# Substitutions in a nanobody against aspartate 1-decarboxylase

A phenylalanine in a loop of bacterial aspartate 1-decarboxylase was the most distinctive residue of this site, surrounded by framework and CDR side chains of the starting nanobody. The structures and binding outcomes described here were all computed, not measured.

Target: MKRYLRAKLHNATVTGKELFYSGSIQLDPDLMDAVGFEPYEIVLVINLANAHRFETYINPGKRGSREVILQGGTARLGEVGDKLIIMSFVWAEALPDKPKVVFLGEGNRIEQ

Starting nanobody: QVQLQESGGGLVEAGGSLRLSCLGSGLISRIWAMGWFRQAPGKEREFVASIDLKTGSTNYADSVKGRFTISRDNAKNTVYLQMSSLKPEDTAVYYCAGLIDDDNKVWGQGTQVTVSS

Predicted starting complex, target first:
Amino acid sequence: MKRYLRAKLHNATVTGKELFYSGSIQLDPDLMDAVGFEPYEIVLVINLANAHRFETYINPGKRGSREVILQGGTARLGEVGDKLIIMSFVWAEALPDKPKVVFLGEGNRIEQ
Amino acid sequence: QVQLQESGGGLVEAGGSLRLSCLGSGLISRIWAMGWFRQAPGKEREFVASIDLKTGSTNYADSVKGRFTISRDNAKNTVYLQMSSLKPEDTAVYYCAGLIDDDNKVWGQGTQVTVSS
């Protein structure tokens, strides 16, 4: 049994912070759908601006907003404008299907 | 351990201004963020504004954007809420809150703000 990369959302720009909230990362459901993330899924987040790496869960936000919001304690780990890599993993006995990887462009628009 | 005390509440006419203060004492180095909440009679306590004490980043409820400003004076261990263009709907008890660690809150006792028409 090994842990494999299942999905990766690359170059997600932080659009907001909500300090008085449960520790999570809030994502536009359109972004979640594109990469195959689900509500409350545990993800590893890498902040490219400061090299922080942390685990949190996904909290679905407003569809179509293209927002990426650091909530609660995760807001201590980044600032608006920072670029993130957000990854989920799967445990499998054999090599699973190729991971789903999506890149975001300006304004968190889906590119690939 | 950590204590927060609000001041500056009172009666003010609609269109007026008021400045609330929140003084921290005790182990205040544990507080990494401060915020203001308010509770009107018969309503749930609602978020008003917050400030990250390390970075200075602020956030506001939509209902107060452009009218209220949260600020800090770290040397005095004080956070302020400058309220302008006050409306009767802003009438509430205003509470200062501090975040300790990731999810623990410390609350002040509250200060009454009453906006008359």

Numbering is sequential along each chain, rather than by an antibody scheme. That phenylalanine, Phe20, and its neighbor Leu19 gave the target a hydrophobic patch, with charged Lys17, Arg76 and Glu79 nearby. Each step modified the parent, meaning the best design up to that point.

## Step 1: Ala33Arg, Ser50Pro, Ser57Thr

Ala33Arg, Ser50Pro and Ser57Thr lowered predicted affinity sharply. In the parent, CDR1 Ala33 grazed the hydrophobic patch, while CDR2 Ser50 packed against target Phe20 and Ser57 hydrogen-bonded to target Glu79. The variant had no reliable pose. Arginine may have crowded the patch, or proline distorted the backbone.

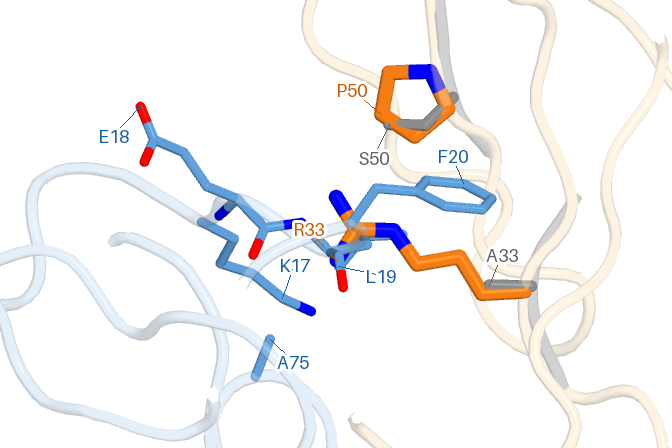
Ala33Arg and Ser50Pro are overlaid on the parent's pose near target Leu19 and Phe20, with old side chains gray, new ones orange and target residues blue. Each close-up shows one of several predicted models, with close polar atoms joined by dashes; the text goes by what most predictions agree on, which may be fewer bonds.

## Step 2: Asp52Glu

With Asp52Glu in CDR2, predicted affinity increased, and the variant became the parent. Both acids formed a salt bridge with target Lys17 and lay near the like-charged Glu79. The extra methylene may have improved the bridge's geometry, though the unchanged partners left the gain unexplained.

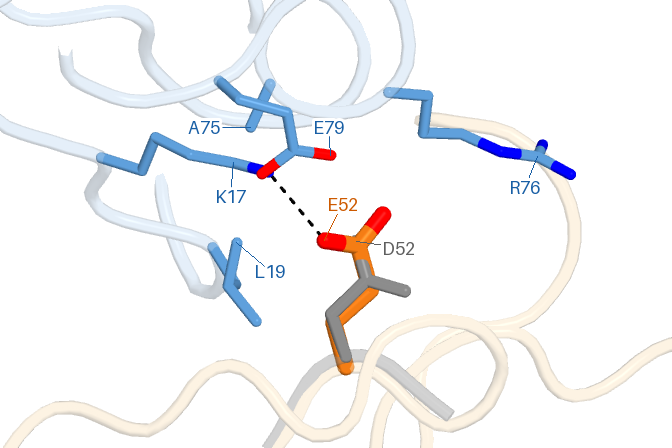
Asp52Glu is shown with target Lys17 and Glu79.

## Step 3: Asn59Leu, Leu99His

The pair Asn59Leu and Leu99His was computed to be strongly unfavorable. CDR2 Asn59 had hydrogen-bonded to the target's Lys17 backbone, and CDR3 Leu99 had rested against Leu19 and Phe20. No dependable complex emerged. A leucine side chain cannot make that bond, and histidine is more polar than the leucine it replaced, so either could have contributed.

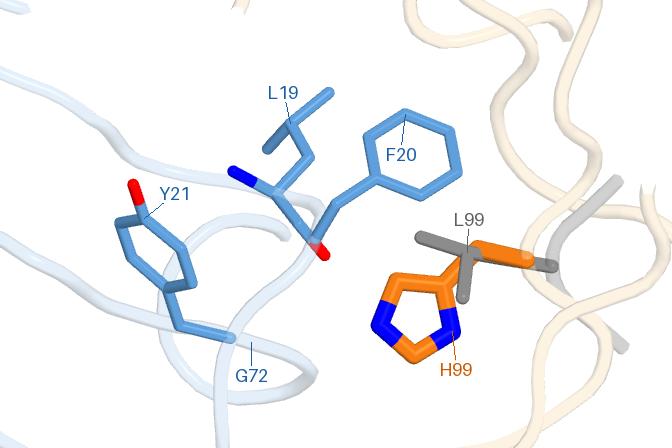
Leu99His appears beside target Leu19 and Phe20.

## Step 4: Leu99Ile

Leu99Ile alone decreased predicted affinity. Isoleucine still packed against target Leu19 and Phe20, so no lost partner accounted for the decline. Branching closer to the backbone perhaps fitted the patch less well.

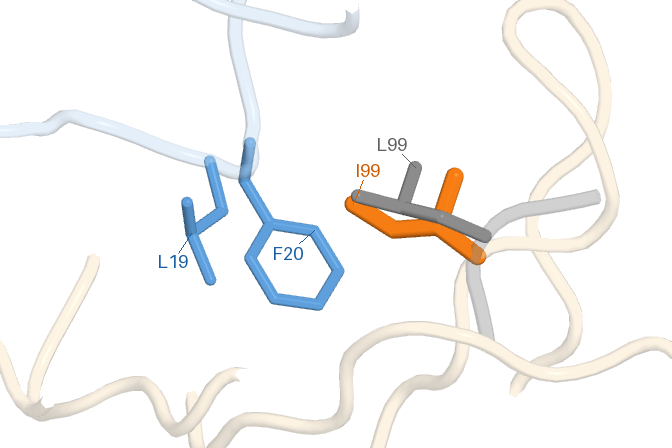
Leu99Ile is drawn with target Leu19 and Phe20.

## Step 5: Asn59Gln, Leu99Phe

After Asn59Gln and Leu99Phe, predicted affinity was much lower, and the binding mode was uncertain. Both kept their chemical class but grew. Glutamine may have overshot the target's Lys17 backbone, or phenylalanine crowded Leu19 and Phe20.

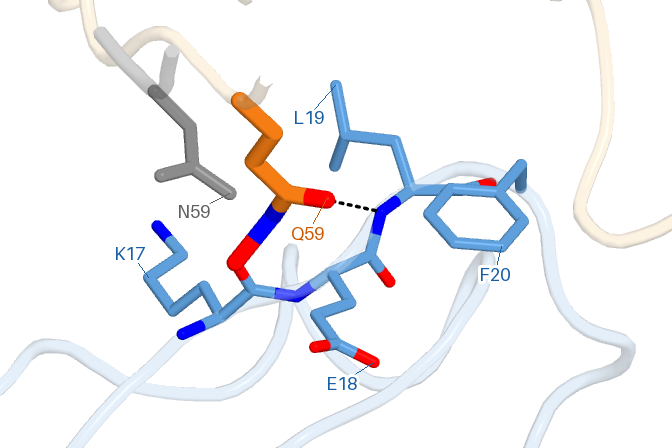
Asn59Gln is shown near target Lys17 and Glu18.

## Step 6: Trp32Tyr, Asn59Ser, Leu99Ile

Combining Trp32Tyr, Asn59Ser and Leu99Ile caused a large decrease in predicted affinity. CDR1 Trp32 had covered target Leu19, Gly72, Gly73 and Arg76, whereas the smaller tyrosine kept only Arg76. Ser59 merely brushed target Lys17, without the backbone hydrogen bond, while Ile99 stayed on the patch. These losses plausibly added to the cost of isoleucine.

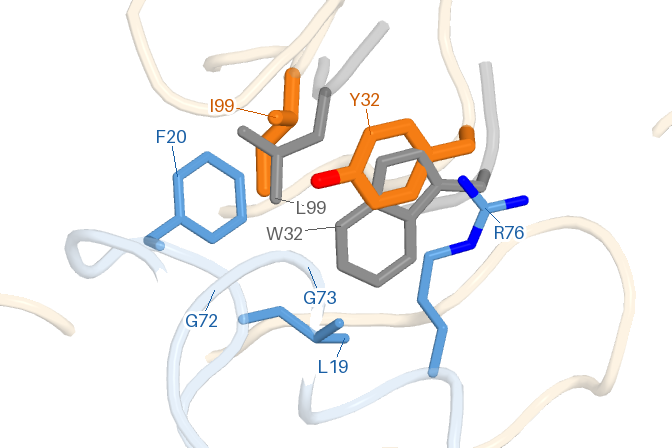
Trp32Tyr and Leu99Ile appear with target Leu19, Phe20 and Arg76.

## Step 7: Glu52Trp, Gly98Ile, Leu99Trp

Glu52Trp, Gly98Ile and Leu99Trp together were computed to be highly unfavorable, and the nanobody could not be placed reliably. Position 52 gave up the charge that had paired with target Lys17. CDR3 also gained considerable bulk where Gly98 had skimmed target Phe20 and Leu99 had packed, possibly overfilling the space.

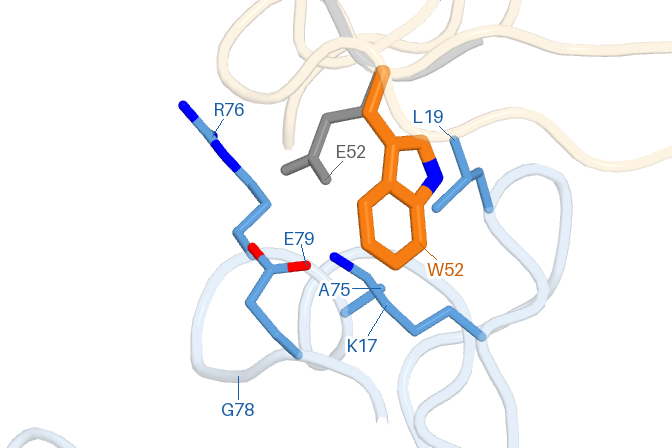
Glu52Trp is superimposed on the parent's pose near target Lys17 and Glu79.

## Step 8: Ser50Glu, Asp102Glu

For Ser50Glu with Asp102Glu, predicted affinity was higher, and both were carried forward. Ser50 had simply packed against target Phe20, but Glu50 lay against Leu19 and Phe20 and hydrogen-bonded to their backbone. A carboxylate suits exposed backbone NH groups in a loop.

In CDR3, Glu102 lost the aspartate's salt bridge with target Arg76 and only grazed Gly73. Binder Trp32 also lost its packing against target Gly72 and Gly73. Glu50 probably outweighed these losses, although neither substitution was tested alone.

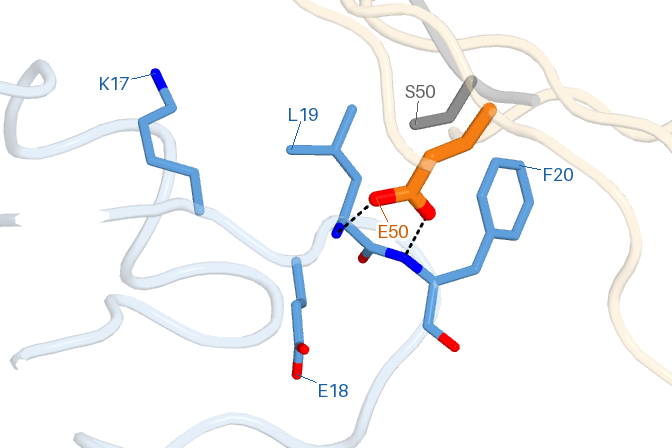
Ser50Glu is shown beside target Glu18, Leu19 and Phe20.

## Step 9: Leu99Tyr

Leu99Tyr reduced predicted affinity steeply. Tyrosine still met target Leu19 and Phe20, but binder Ala33 lost its packing with Leu19, as did Ala97 with Phe20. There were gains too: binder Phe47 reached Phe20, Trp32 reached target Gly73, and Glu102 made a backbone-to-backbone hydrogen bond with that glycine. The larger ring may have forced a poorer seating.

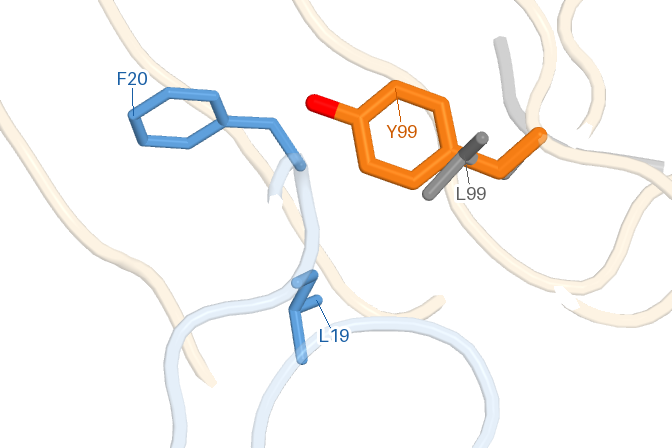
Leu99Tyr appears with target Leu19 and Phe20.

## Step 10: Ile31Val, Ser57Tyr, Leu99Ile

The set Ile31Val, Ser57Tyr and Leu99Ile was computed to be favorable and gave the new parent. Ser57 by then had no stable partner, whereas Tyr57 packed against target Lys17 and Val80 and hydrogen-bonded to the Lys17 backbone. Binder Glu50 added packing with target Glu18.

Neither residue at CDR1 position 31 engaged the target steadily, and Ile99 kept leucine's partners. Since Leu99Ile alone had been unfavorable in an earlier parent, tyrosine's reach was the likeliest source of the gain.

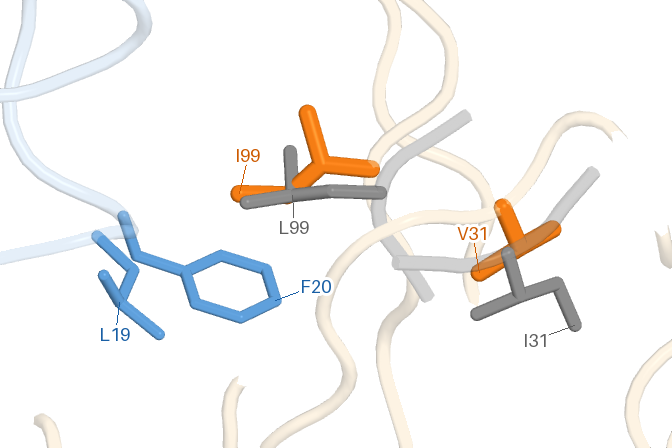
Leu99Ile and Ile31Val are drawn with target Leu19 and Phe20.

## Step 11: Trp32Glu, Met34Phe, Ile99Leu

With Trp32Glu, Met34Phe and Ile99Leu, predicted affinity decreased. Glu32 gained a salt bridge with target Arg76, but positions 32 and 33 both stopped packing against Leu19. Phe34, like methionine, hardly reached target Phe20, and Leu99 remained on the patch. Uncovering Leu19 may have cost more than the charge pair returned.

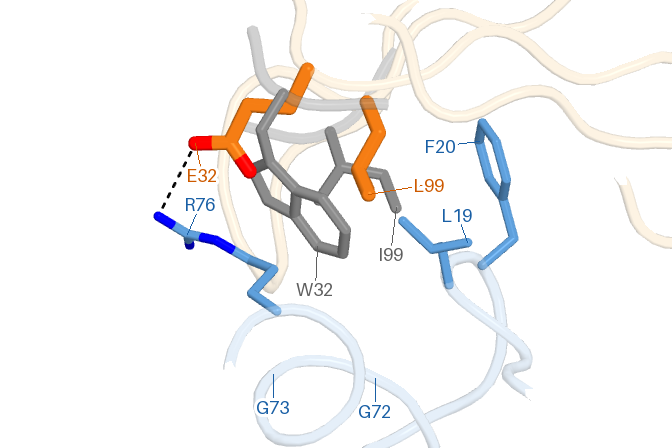
Trp32Glu and Ile99Leu are shown with target Leu19, Phe20 and Arg76.

## Step 12: Glu50Ser, Tyr57Ser

The reversions Glu50Ser and Tyr57Ser left predicted affinity far lower. Ser50 retained only packing against target Phe20, and Ser57 had no lasting contact. Binder Trp32 regained target Gly73, but the backbone hydrogen bonds from both CDR2 positions were gone. This supported the pair's importance without separating their contributions.

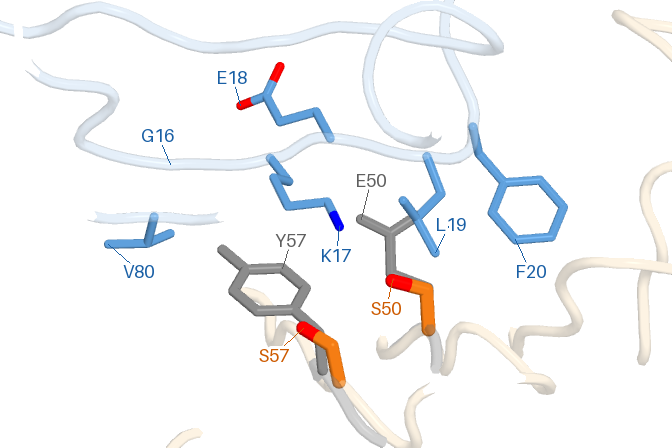
Glu50Ser and Tyr57Ser appear near target Lys17, Leu19, Phe20 and Val80.

## Step 13: Gly35Ala, Tyr57Thr, Gly98Asp

Gly35Ala, Tyr57Thr and Gly98Asp were computed to be very unfavorable as a group, yielding no trustworthy pose. Both glycines had lightly touched target Phe20, where an added methyl or charge might fit badly. Threonine also lacked the length with which tyrosine had reached target Lys17 and Val80.

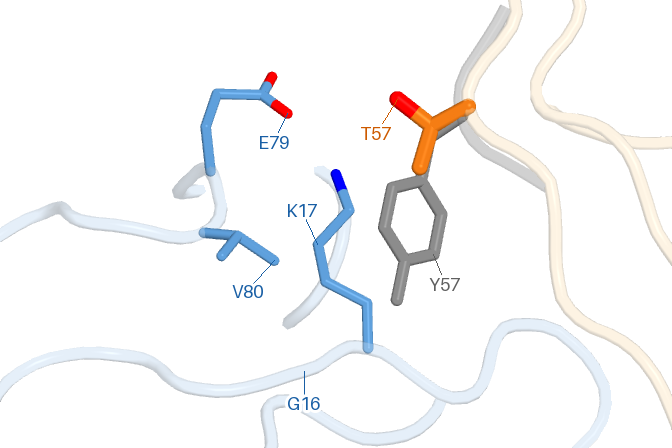
Tyr57Thr is laid over the parent's pose beside target Lys17 and Val80.

## Step 14: Gly35Tyr

On its own, Gly35Tyr in CDR1 greatly decreased predicted affinity. Glycine had made only glancing contact with target Phe20, yet the variant had no convincing bound arrangement. The absence of a side chain probably left room for the target's ring.

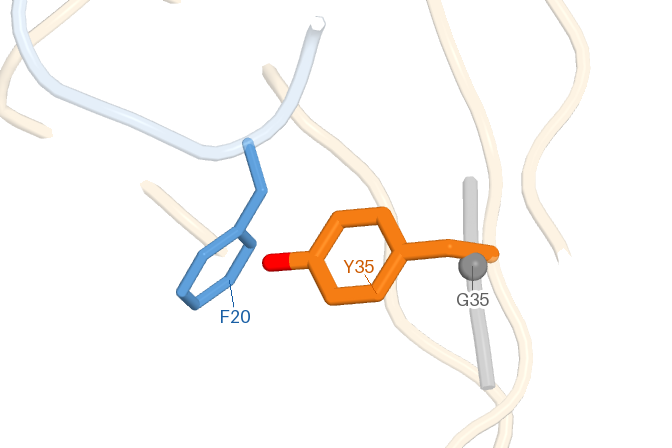
Gly35Tyr is shown with target Phe20.

## Step 15: Glu52Trp, Asp101Phe

When Glu52Trp accompanied Asp101Phe, predicted affinity was much lower and the pose was unresolved. Glu52 had paired with target Lys17, while CDR3 Asp101 had sat at the edge of target Arg76. Replacing acids with bulky aromatics likely weakened the charge match to these basic residues.

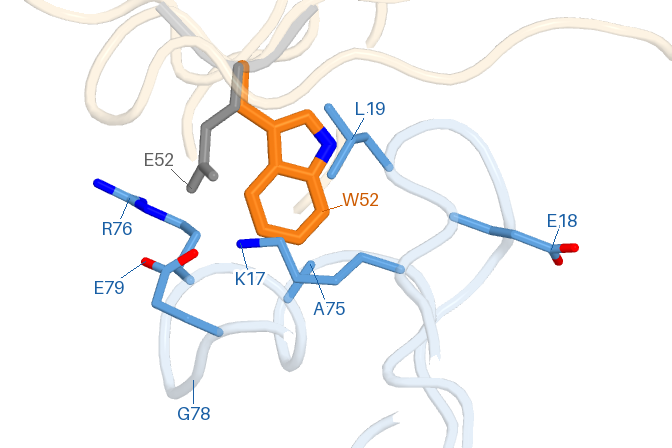
Glu52Trp is placed on the parent's pose with target Lys17, Arg76 and Glu79.

## Step 16: Trp32Tyr, Asn59Val, Glu102Lys

Trp32Tyr, Asn59Val and Glu102Lys gave lower predicted affinity. This time Tyr32 kept both target Leu19 and Arg76. Val59 packed against target Glu18, which Asn59 had only brushed, and position 102 exchanged a faint contact with Gly73 for one with the now like-charged Arg76. Binder Tyr57 lost its hydrogen bond to the Lys17 backbone, a possible indirect cause.

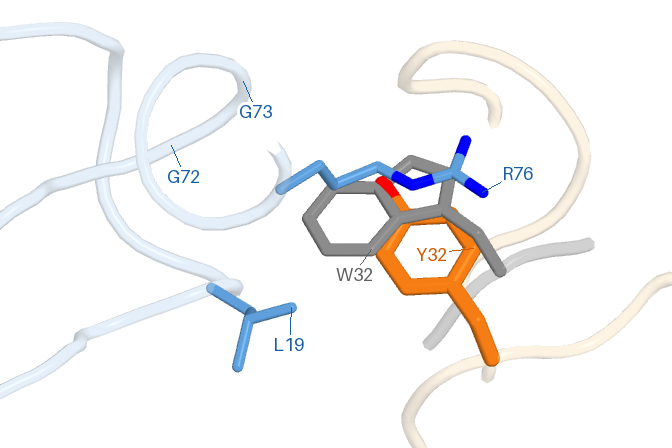
Trp32Tyr is drawn beside target Leu19 and Arg76.

## The final design and what the target wants

The best design came from step 10, with predicted affinity far higher than at the start and a confidently modelled interface. It carried Ile31Val, Ser50Glu, Asp52Glu, Ser57Tyr, Leu99Ile and Asp102Glu.

Final nanobody: QVQLQESGGGLVEAGGSLRLSCLGSGLISRVWAMGWFRQAPGKEREFVAEIELKTGYTNYADSVKGRFTISRDNAKNTVYLQMSSLKPEDTAVYYCAGIIDEDNKVWGQGTQVTVSS

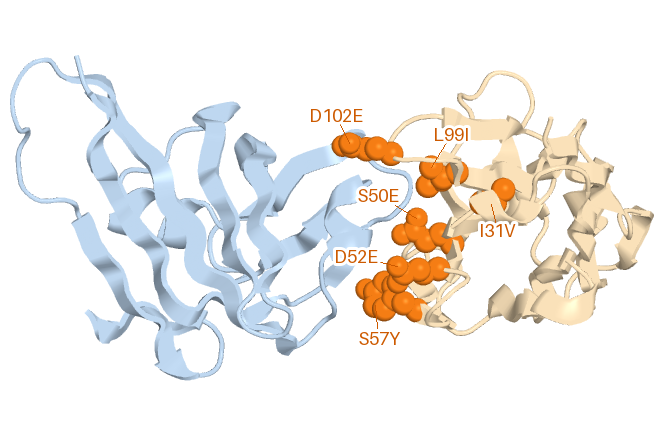
The whole final complex shows the target in pale blue and the binder in pale orange, with side chains that differ from the start as orange spheres.

The predictions favored close packing around the target's hydrophobic patch: binder Trp32 and Ala33 against Leu19, Phe37, Ala97 and Lys105 against Phe20, and an aliphatic residue at 99 against both. Leucine did better there in the only direct comparison with isoleucine. In CDR2, they favored glutamate at 50 for the target loop's backbone, glutamate at 52 for the Lys17 charge, and tyrosine at 57 for Lys17 and Val80.

They disfavored tyrosine at binder positions 35 and 99. On weaker evidence from combined substitutions, they also argued against other rings at 99, replacing Trp32 or Gly98, putting tryptophan at 52, and shortening Glu50 and Tyr57.